# Minibinder mutations against PrtN

A phenylalanine in a loop, flanked by a valine and an aspartate, marked the site studied here on the pyocin activator protein PrtN of Herbaspirillum huttiense. Every structure and binding effect described was predicted by computer, and none was measured in a laboratory.

Target sequence: MTSEFNSEDGHLDLDILMARELTRQYGPLLSGENLRLALGYASKEAYRMAMARKTLPVPVFDIEFRRGKFALTLDVAKWLVEQRMKAVPGTIEGEEP

Starting binder: MSEEDKEFLEAFSDDPEKYLEAFKMARAYYEKKAKEGEASEEIDERIKELDKYIKLLEALIEEQKQ

Co-folded model of the target and the binder:
Amino acid sequence: MTSEFNSEDGHLDLDILMARELTRQYGPLLSGENLRLALGYASKEAYRMAMARKTLPVPVFDIEFRRGKFALTLDVAKWLVEQRMKAVPGTIEGEEP
Amino acid sequence: MSEEDKEFLEAFSDDPEKYLEAFKMARAYYEKKAKEGEASEEIDERIKELDKYIKLLEALIEEQKQ
Repeated sequence: MTSEFNSEDGHLDLDILMARELTRQYGPLLSGENLRLALGYASKEAYRMAMARKTLPVPVFDIEFRRGKFALTLDVAKWLVEQRMKAVPGTIEGEEP
Repeated sequence: MSEEDKEFLEAFSDDPEKYLEAFKMARAYYEKKAKEGEASEEIDERIKELDKYIKLLEALIEEQKQ
């Protein structure tokens, strides 16, 4: 009987909170070890391999005259919320056509 | 522009100029890739998305000057 409520409103609130917290900590860009850890790569080797194969879960880009890859903190926050929603009991994974 | 996108960008309202700079840096990268022959629908869609965010952040900055 509670399905009247639009669940996407709850998802949006988590996105906003996550973006604010990550932005407070790191600013608008994530790179280096902070980006690796935020994406959940404990292994530097696995992270470098994913980067080389372009299989990182968020878009990354170069900045002129800077080394390494950068990601928008906004994109990382959205991805993290998606991972948390998959882990919540009662979430229907793979249900969407 | 969806309401979700507007609410998401309001998280940057404290210092939108820093985020504007970051979005412009990302956009410059994808624009460079398109000019270097890597143009694709994915790159074009990414540029369009970044342009929407840049436009909203510029509007927020303009409002804060009032």

The 66-residue binder had three helices. The first lay against the target's L12, I16, R20 and L74, the second ran across target loops including P28 and F61, and the third reached the target's D75 and K78. Each candidate carried mutations in the binder and was compared with the incumbent, the best design up to that point.

## 1. K18I, A22I, K33I, R46Y

Binder K18 and A22 rested on target P28, with A22 also touching target L29. K33 had no steady partner, while R46 met target P59 and formed a salt bridge with target D75. The mutations were predicted to diminish binding sharply. No reliable pose emerged, so crowding at position 22 was only a possible cause.

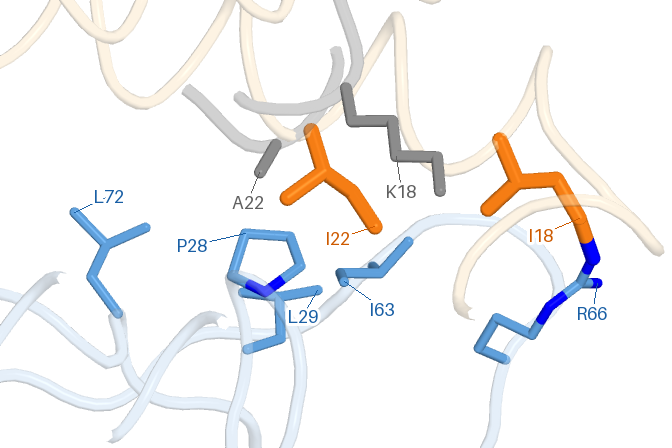
A22I and K18I near target P28 and L29, with old side chains gray, new ones orange and target residues blue. The close-ups each come from a single predicted structure, whose polar contacts are dashed; only those that persist from model to model count as bonds in the text.

## 2. E7K, P16A, Y19A, M25L

Binder E7 grazed target L12 and I16, and P16 had no steady contact. Y19 lay on target T23 and P28, and M25 on target I63. This candidate was more likely to bind, by the model, and became the incumbent. K7 formed a salt bridge with target D13, a plausible source of the gain. L25 kept the old contact, A19 only brushed target P28, and binder F12 now reached target T23.

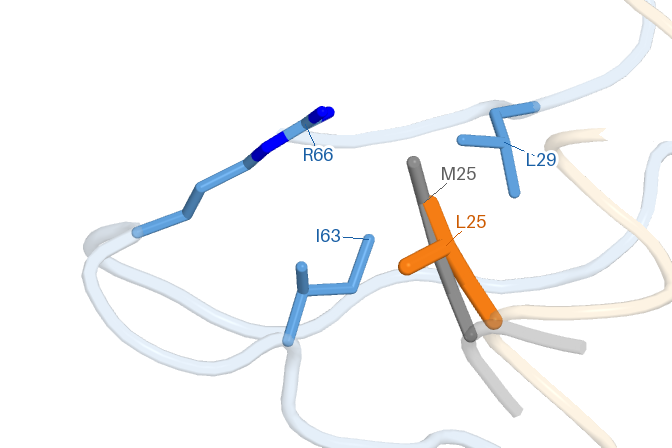
M25L beside target L29, I63 and R66.

## 3. E10M, A22N

Binder E10 skimmed target R20, and A22 sat against target P28 and L29. Predicted binding was greatly diminished. Both new residues kept the same partners, so the contacts offered no explanation, though polar asparagine may have suited its nonpolar neighbours poorly.

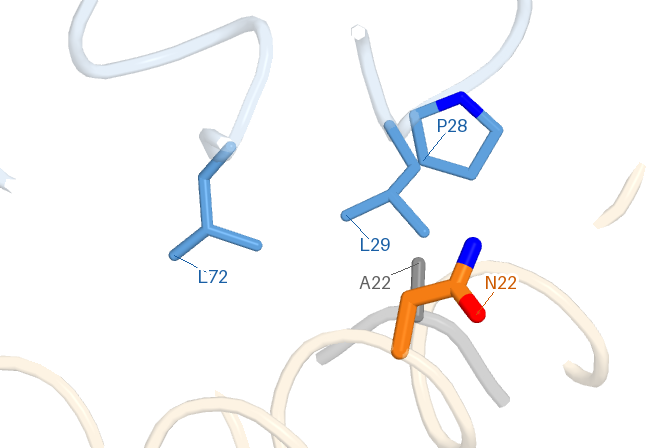
A22N with target P28, L29 and L72.

## 4. K18Y, A22F, A26F, R46V

In helix 2, binder K18 and A22 touched target P28, and A26 faced target F61 and L72. Binder R46 paired with target D75. By the model, the candidate was far less likely to bind. It could not be placed with confidence, perhaps because aromatic rings did not fit where alanines had been.

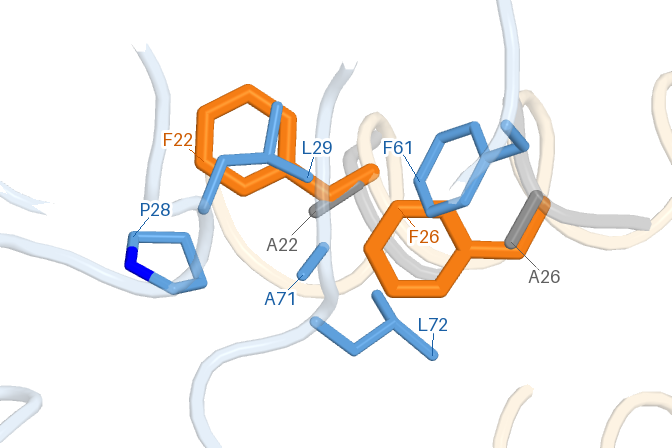
A22F and A26F laid onto the incumbent's pose, near target P28, L29, F61 and L72.

## 5. K18I, L25I

Binder K18 leaned on target P28, and L25 on target I63. A steep drop in binding was predicted. Yet both contacts survived and I25 added target F61, leaving the loss unexplained by contacts. Isoleucine branches next to the backbone and may have sat less comfortably in the helix.

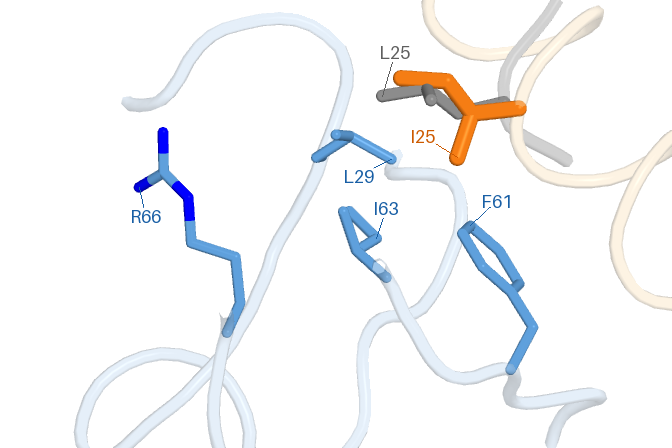
L25I among target L29, F61 and I63.

## 6. A19S, A26K, Y53F

Binder A19 brushed target P28, A26 nestled against target F61 and L72, and Y53 covered target L74. The model made this candidate much less likely to bind and gave it no dependable pose. A long, charged lysine in the hydrophobic spot at position 26 was the likeliest culprit.

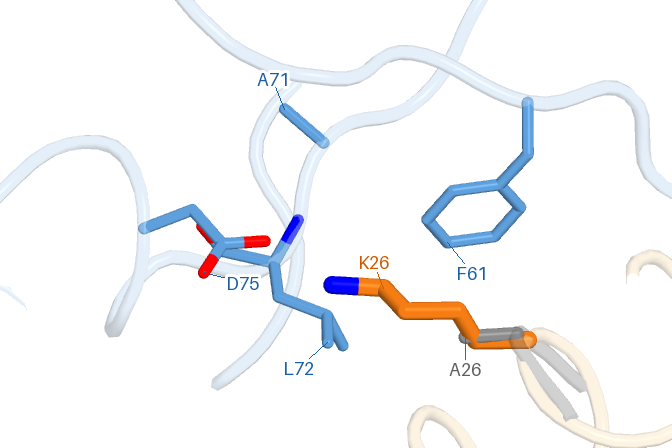
A26K superimposed on the incumbent's pose, with target F61, L72 and D75.

## 7. E4A, K7E, A22G, Y53F

Binder E4 touched target L12, and K7 paired with target D13. A22 met target P28 and L29, and Y53 met target L74. Together the mutations were predicted to diminish binding severely. E7 now put a negative charge near target D13, and A4 and G22 made only faint contact, while F53 kept its partner. Repulsion and lost packing probably both contributed.

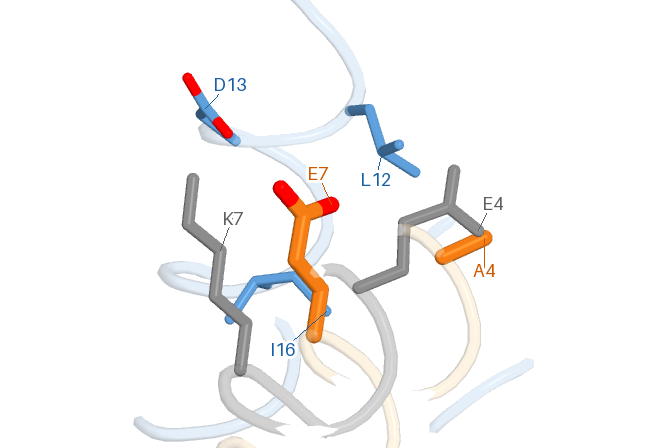
K7E and E4A facing target L12, D13 and I16.

## 8. K7Q, A26V, R46M

Binder K7 and R46 formed salt bridges with target D13 and D75 respectively, and A26 lay against target F61 and L72. Binding became far less likely, by the model, and the pose was uncertain. Losing the charge pairs could have been responsible, as could the extra bulk of valine.

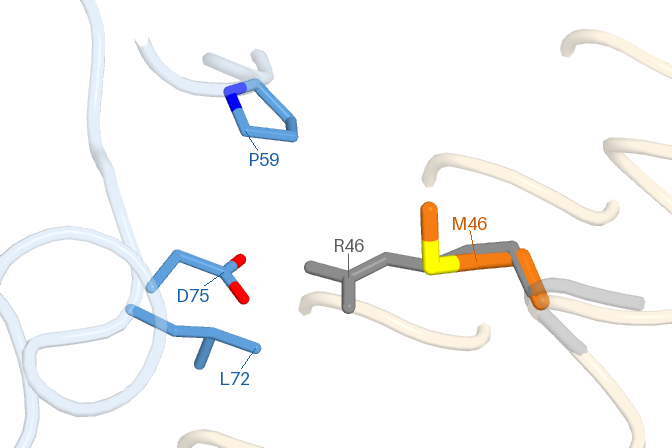
R46M overlaid on the incumbent's pose, near target P59, L72 and D75.

## 9. E4R, R46Y

Binder E4 rested on target L12, and R46 paired with target D75. The mutations were predicted to boost binding, and both were carried forward. R4 formed salt bridges with target D13 and D15, despite lying near the positive target K78. Y46 packed against target P59 and hydrogen-bonded to target D75. Arginine seemed to suit the acidic patch, and R46Y alone now looked an unlikely cause of the loss in candidate 1.

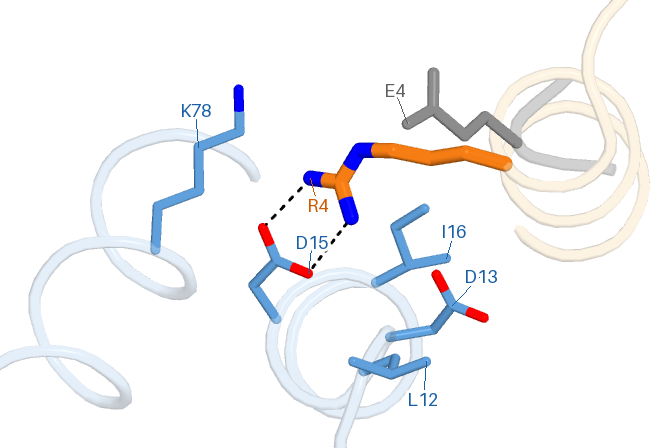
E4R with target L12, D13, D15 and K78.

## 10. K18R, A19F

Binder K18 lay on target P28, which A19 just reached. This candidate was less likely to bind, by the model. R18 kept that contact and F19 spread over target T23 and P28, so the contacts did not explain the decline. The ring recalled the tyrosine removed in candidate 2, hinting that bulk there was unhelpful.

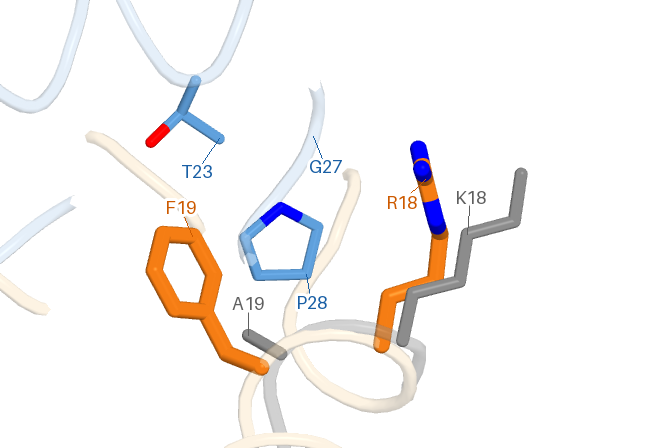
A19F and K18R near target T23 and P28.

## 11. F12M, F23Y, Y30W

Binder F12 touched target T23, and F23 touched target L72 and L74. Y30 lay on target P59 and hydrogen-bonded to the backbone of target V60. A boost in binding was predicted, making this the incumbent. M12 only grazed target T23, Y23 kept target L72, and W30 kept target P59 without the hydrogen bond. Binder A19 settled onto target P28. The contacts gave no clear reason, though tryptophan's broad ring may have suited the proline.

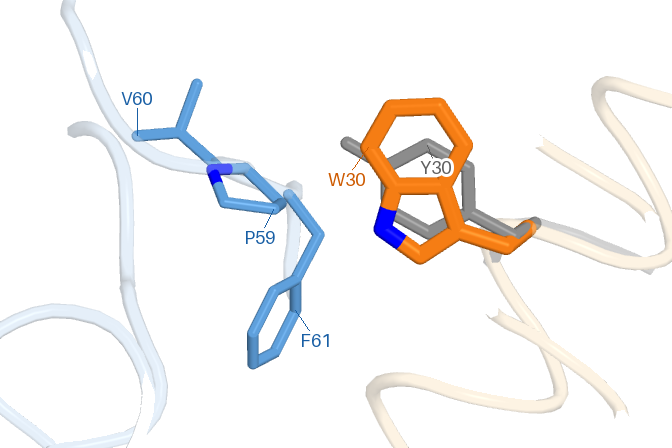
Y30W against target P59, V60 and F61.

## 12. A11I, D15T, K18L, A19E

Binder A11 touched target R20, binder D15 skimmed target T23, and binder K18 and A19 rested on target P28. The set was predicted to diminish binding. I11 spread across the target helix from I16 to T23, T15 lost contact, and L18 loosened from target P28, which E19 still met. Binder R4 left target I16, suggesting that the larger isoleucine had shifted helix 1.

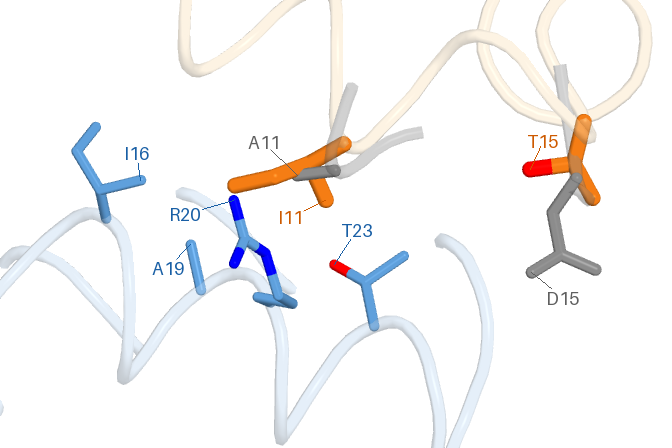
A11I and D15T beside target I16, R20 and T23.

## 13. K7L, M12F, D51K

Binder K7 paired with target D13, M12 grazed target T23, and D51 had no steady partner. By the model, binding grew less likely. L7 packed on target I16, F12 reached target T23 and P28, and K51 stayed clear. The added packing apparently did not make up for the lost salt bridge.

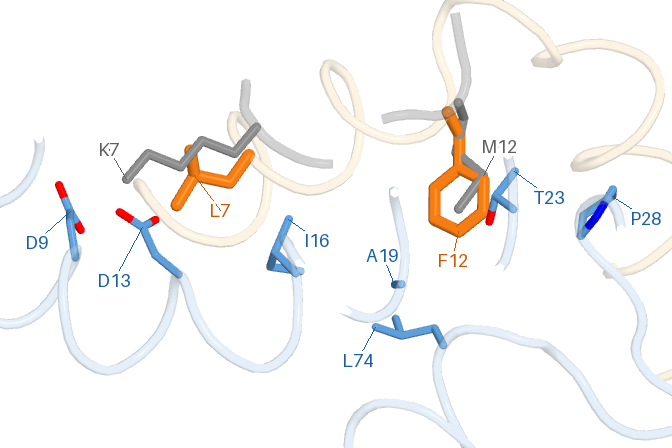
K7L and M12F with target D13, I16, T23 and P28.

## 14. A11V, D14E, L25K

Binder A11 met target R20, D14 made no lasting contact, and L25 met target I63. Predicted binding was about unchanged, and the incumbent stayed. V11 added target T23, E14 remained free, and K25 still lay on target I63, presumably using its hydrocarbon stem much as leucine had.

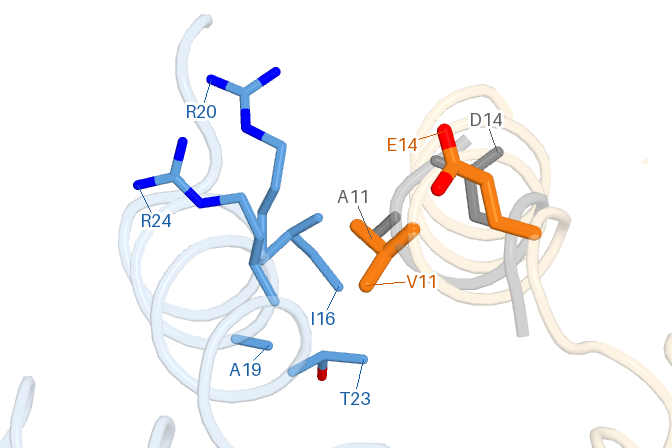
A11V and D14E near target R20, T23 and R24.

## 15. L25I, Y46G

Binder L25 touched target I63, while Y46 lay on target P59 and hydrogen-bonded to target D75. The model rated the candidate less likely to bind. G46 lost those contacts, a probable cause, and glycine also tends to destabilise helices. I25 again added target F61 with no evident benefit.

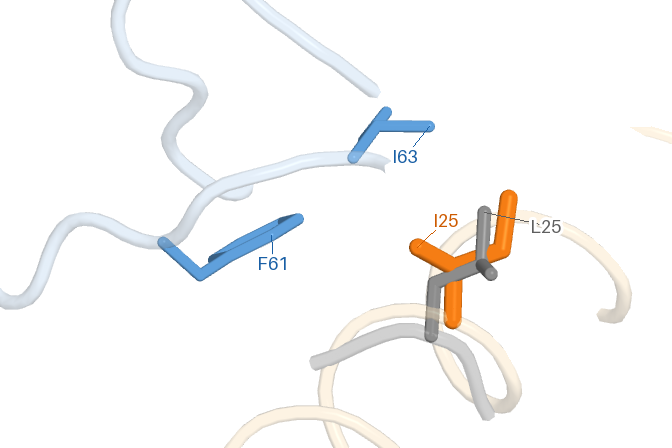
L25I next to target F61 and I63.

## 16. A11L, M12R, A26L

Binder A11 faced target R20, M12 brushed target T23, and A26 faced target F61 and L72. These mutations were predicted to diminish binding drastically. No trustworthy pose was found, as with every earlier enlargement of A26, which suggested a shortage of room there.

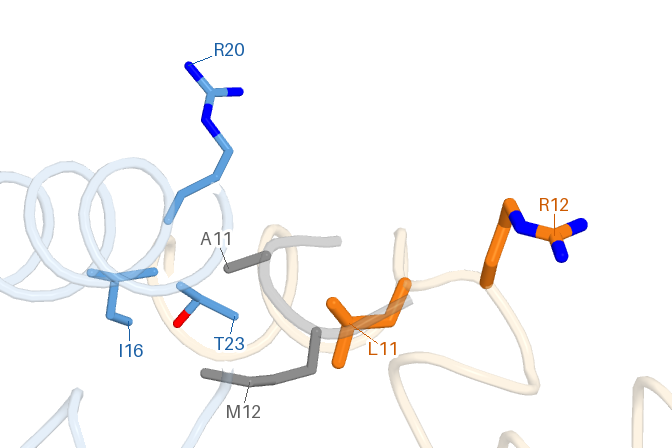
A11L and M12R placed on the incumbent's pose, by target I16, R20 and T23.

## 17. D15Y, Y29D, L50K

Binder D15 skimmed target T23, Y29 covered target F61 and D62, and L50 grazed target L72. The result was less likely to bind, by the model. Y15 gained packing on target T23 and R24, and K50 paired with target D75. However, D29 brought a negative charge close to target D62, and repulsion plus the missing ring may have outweighed those gains.

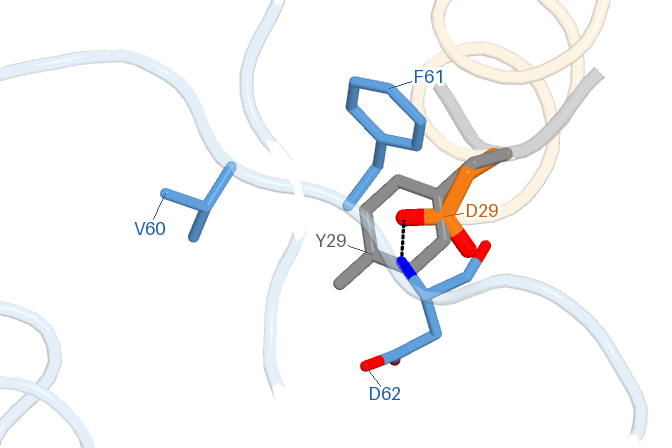
Y29D opposite target F61 and D62.

## 18. M12F, W30Y, K55S

Binder M12 lightly touched target T23, W30 lay on target P59, and K55 had no steady contact. Binding was predicted to diminish. F12 reached target T23 and P28, Y30 regained its hydrogen bond to target V60, and binder A19 left target P28. These reversions suggested that F12M, Y30W or both had helped candidate 11, although K55S clouded the comparison.

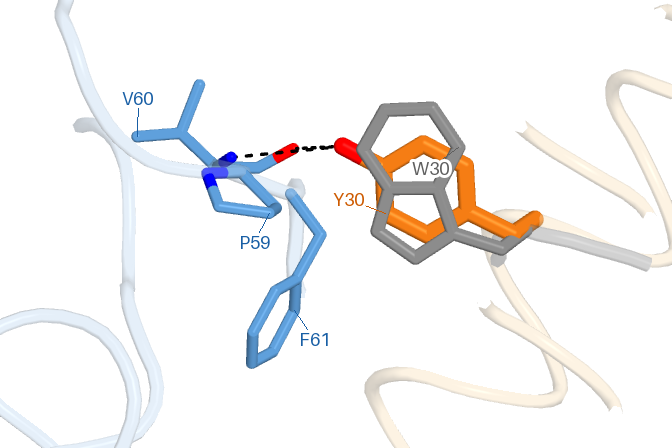
W30Y with target P59, V60 and F61.

## What the predictions favored

Candidate 11 was the best overall, with a confidently modelled interface, and was far more likely to bind than the start, by the model. It carried E4R, E7K, F12M, P16A, Y19A, F23Y, M25L, Y30W and R46Y.

Final binder: MSERDKKFLEAMSDDAEKALEAYKLARAYWEKKAKEGEASEEIDEYIKELDKYIKLLEALIEEQKQ

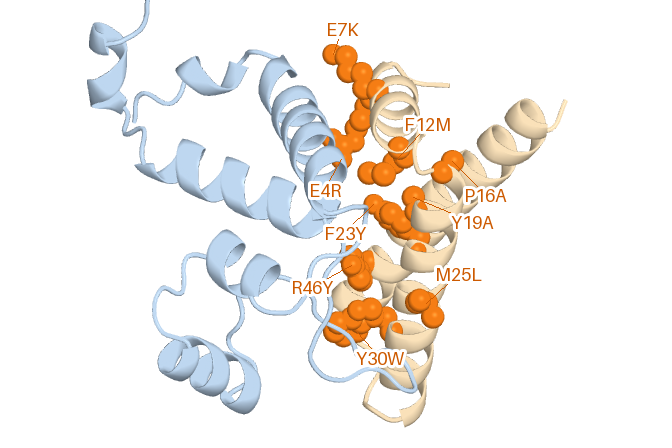
The final complex, with the target pale blue, the binder pale orange and side chains that differ from the start as orange spheres.

Mutations always came in groups, so preferences at single positions remained inferences. The predictions favored positive side chains at binder positions 4 and 7, opposite target D15 and D13. They favored alanine at binder positions 22 and 26, against target L29, F61 and L72, since every candidate replacing either fared far worse.

Aromatic binder residues surrounded these alanines: Y23 on target L72, Y29 on target F61, W30 on target P59, and F8 and Y53 on target L74. Binder Y46 offered both a ring for target P59 and a hydroxyl for target D75. Methionine was preferred to phenylalanine at binder position 12, lysine at 18 and alanine at 19 were never bettered, and position 25 appeared to accept leucine or lysine more readily than isoleucine.

The predictions argued against acidic residues facing target D13 or D62, against changing the central alanines, and against adding bulk merely to make more contact.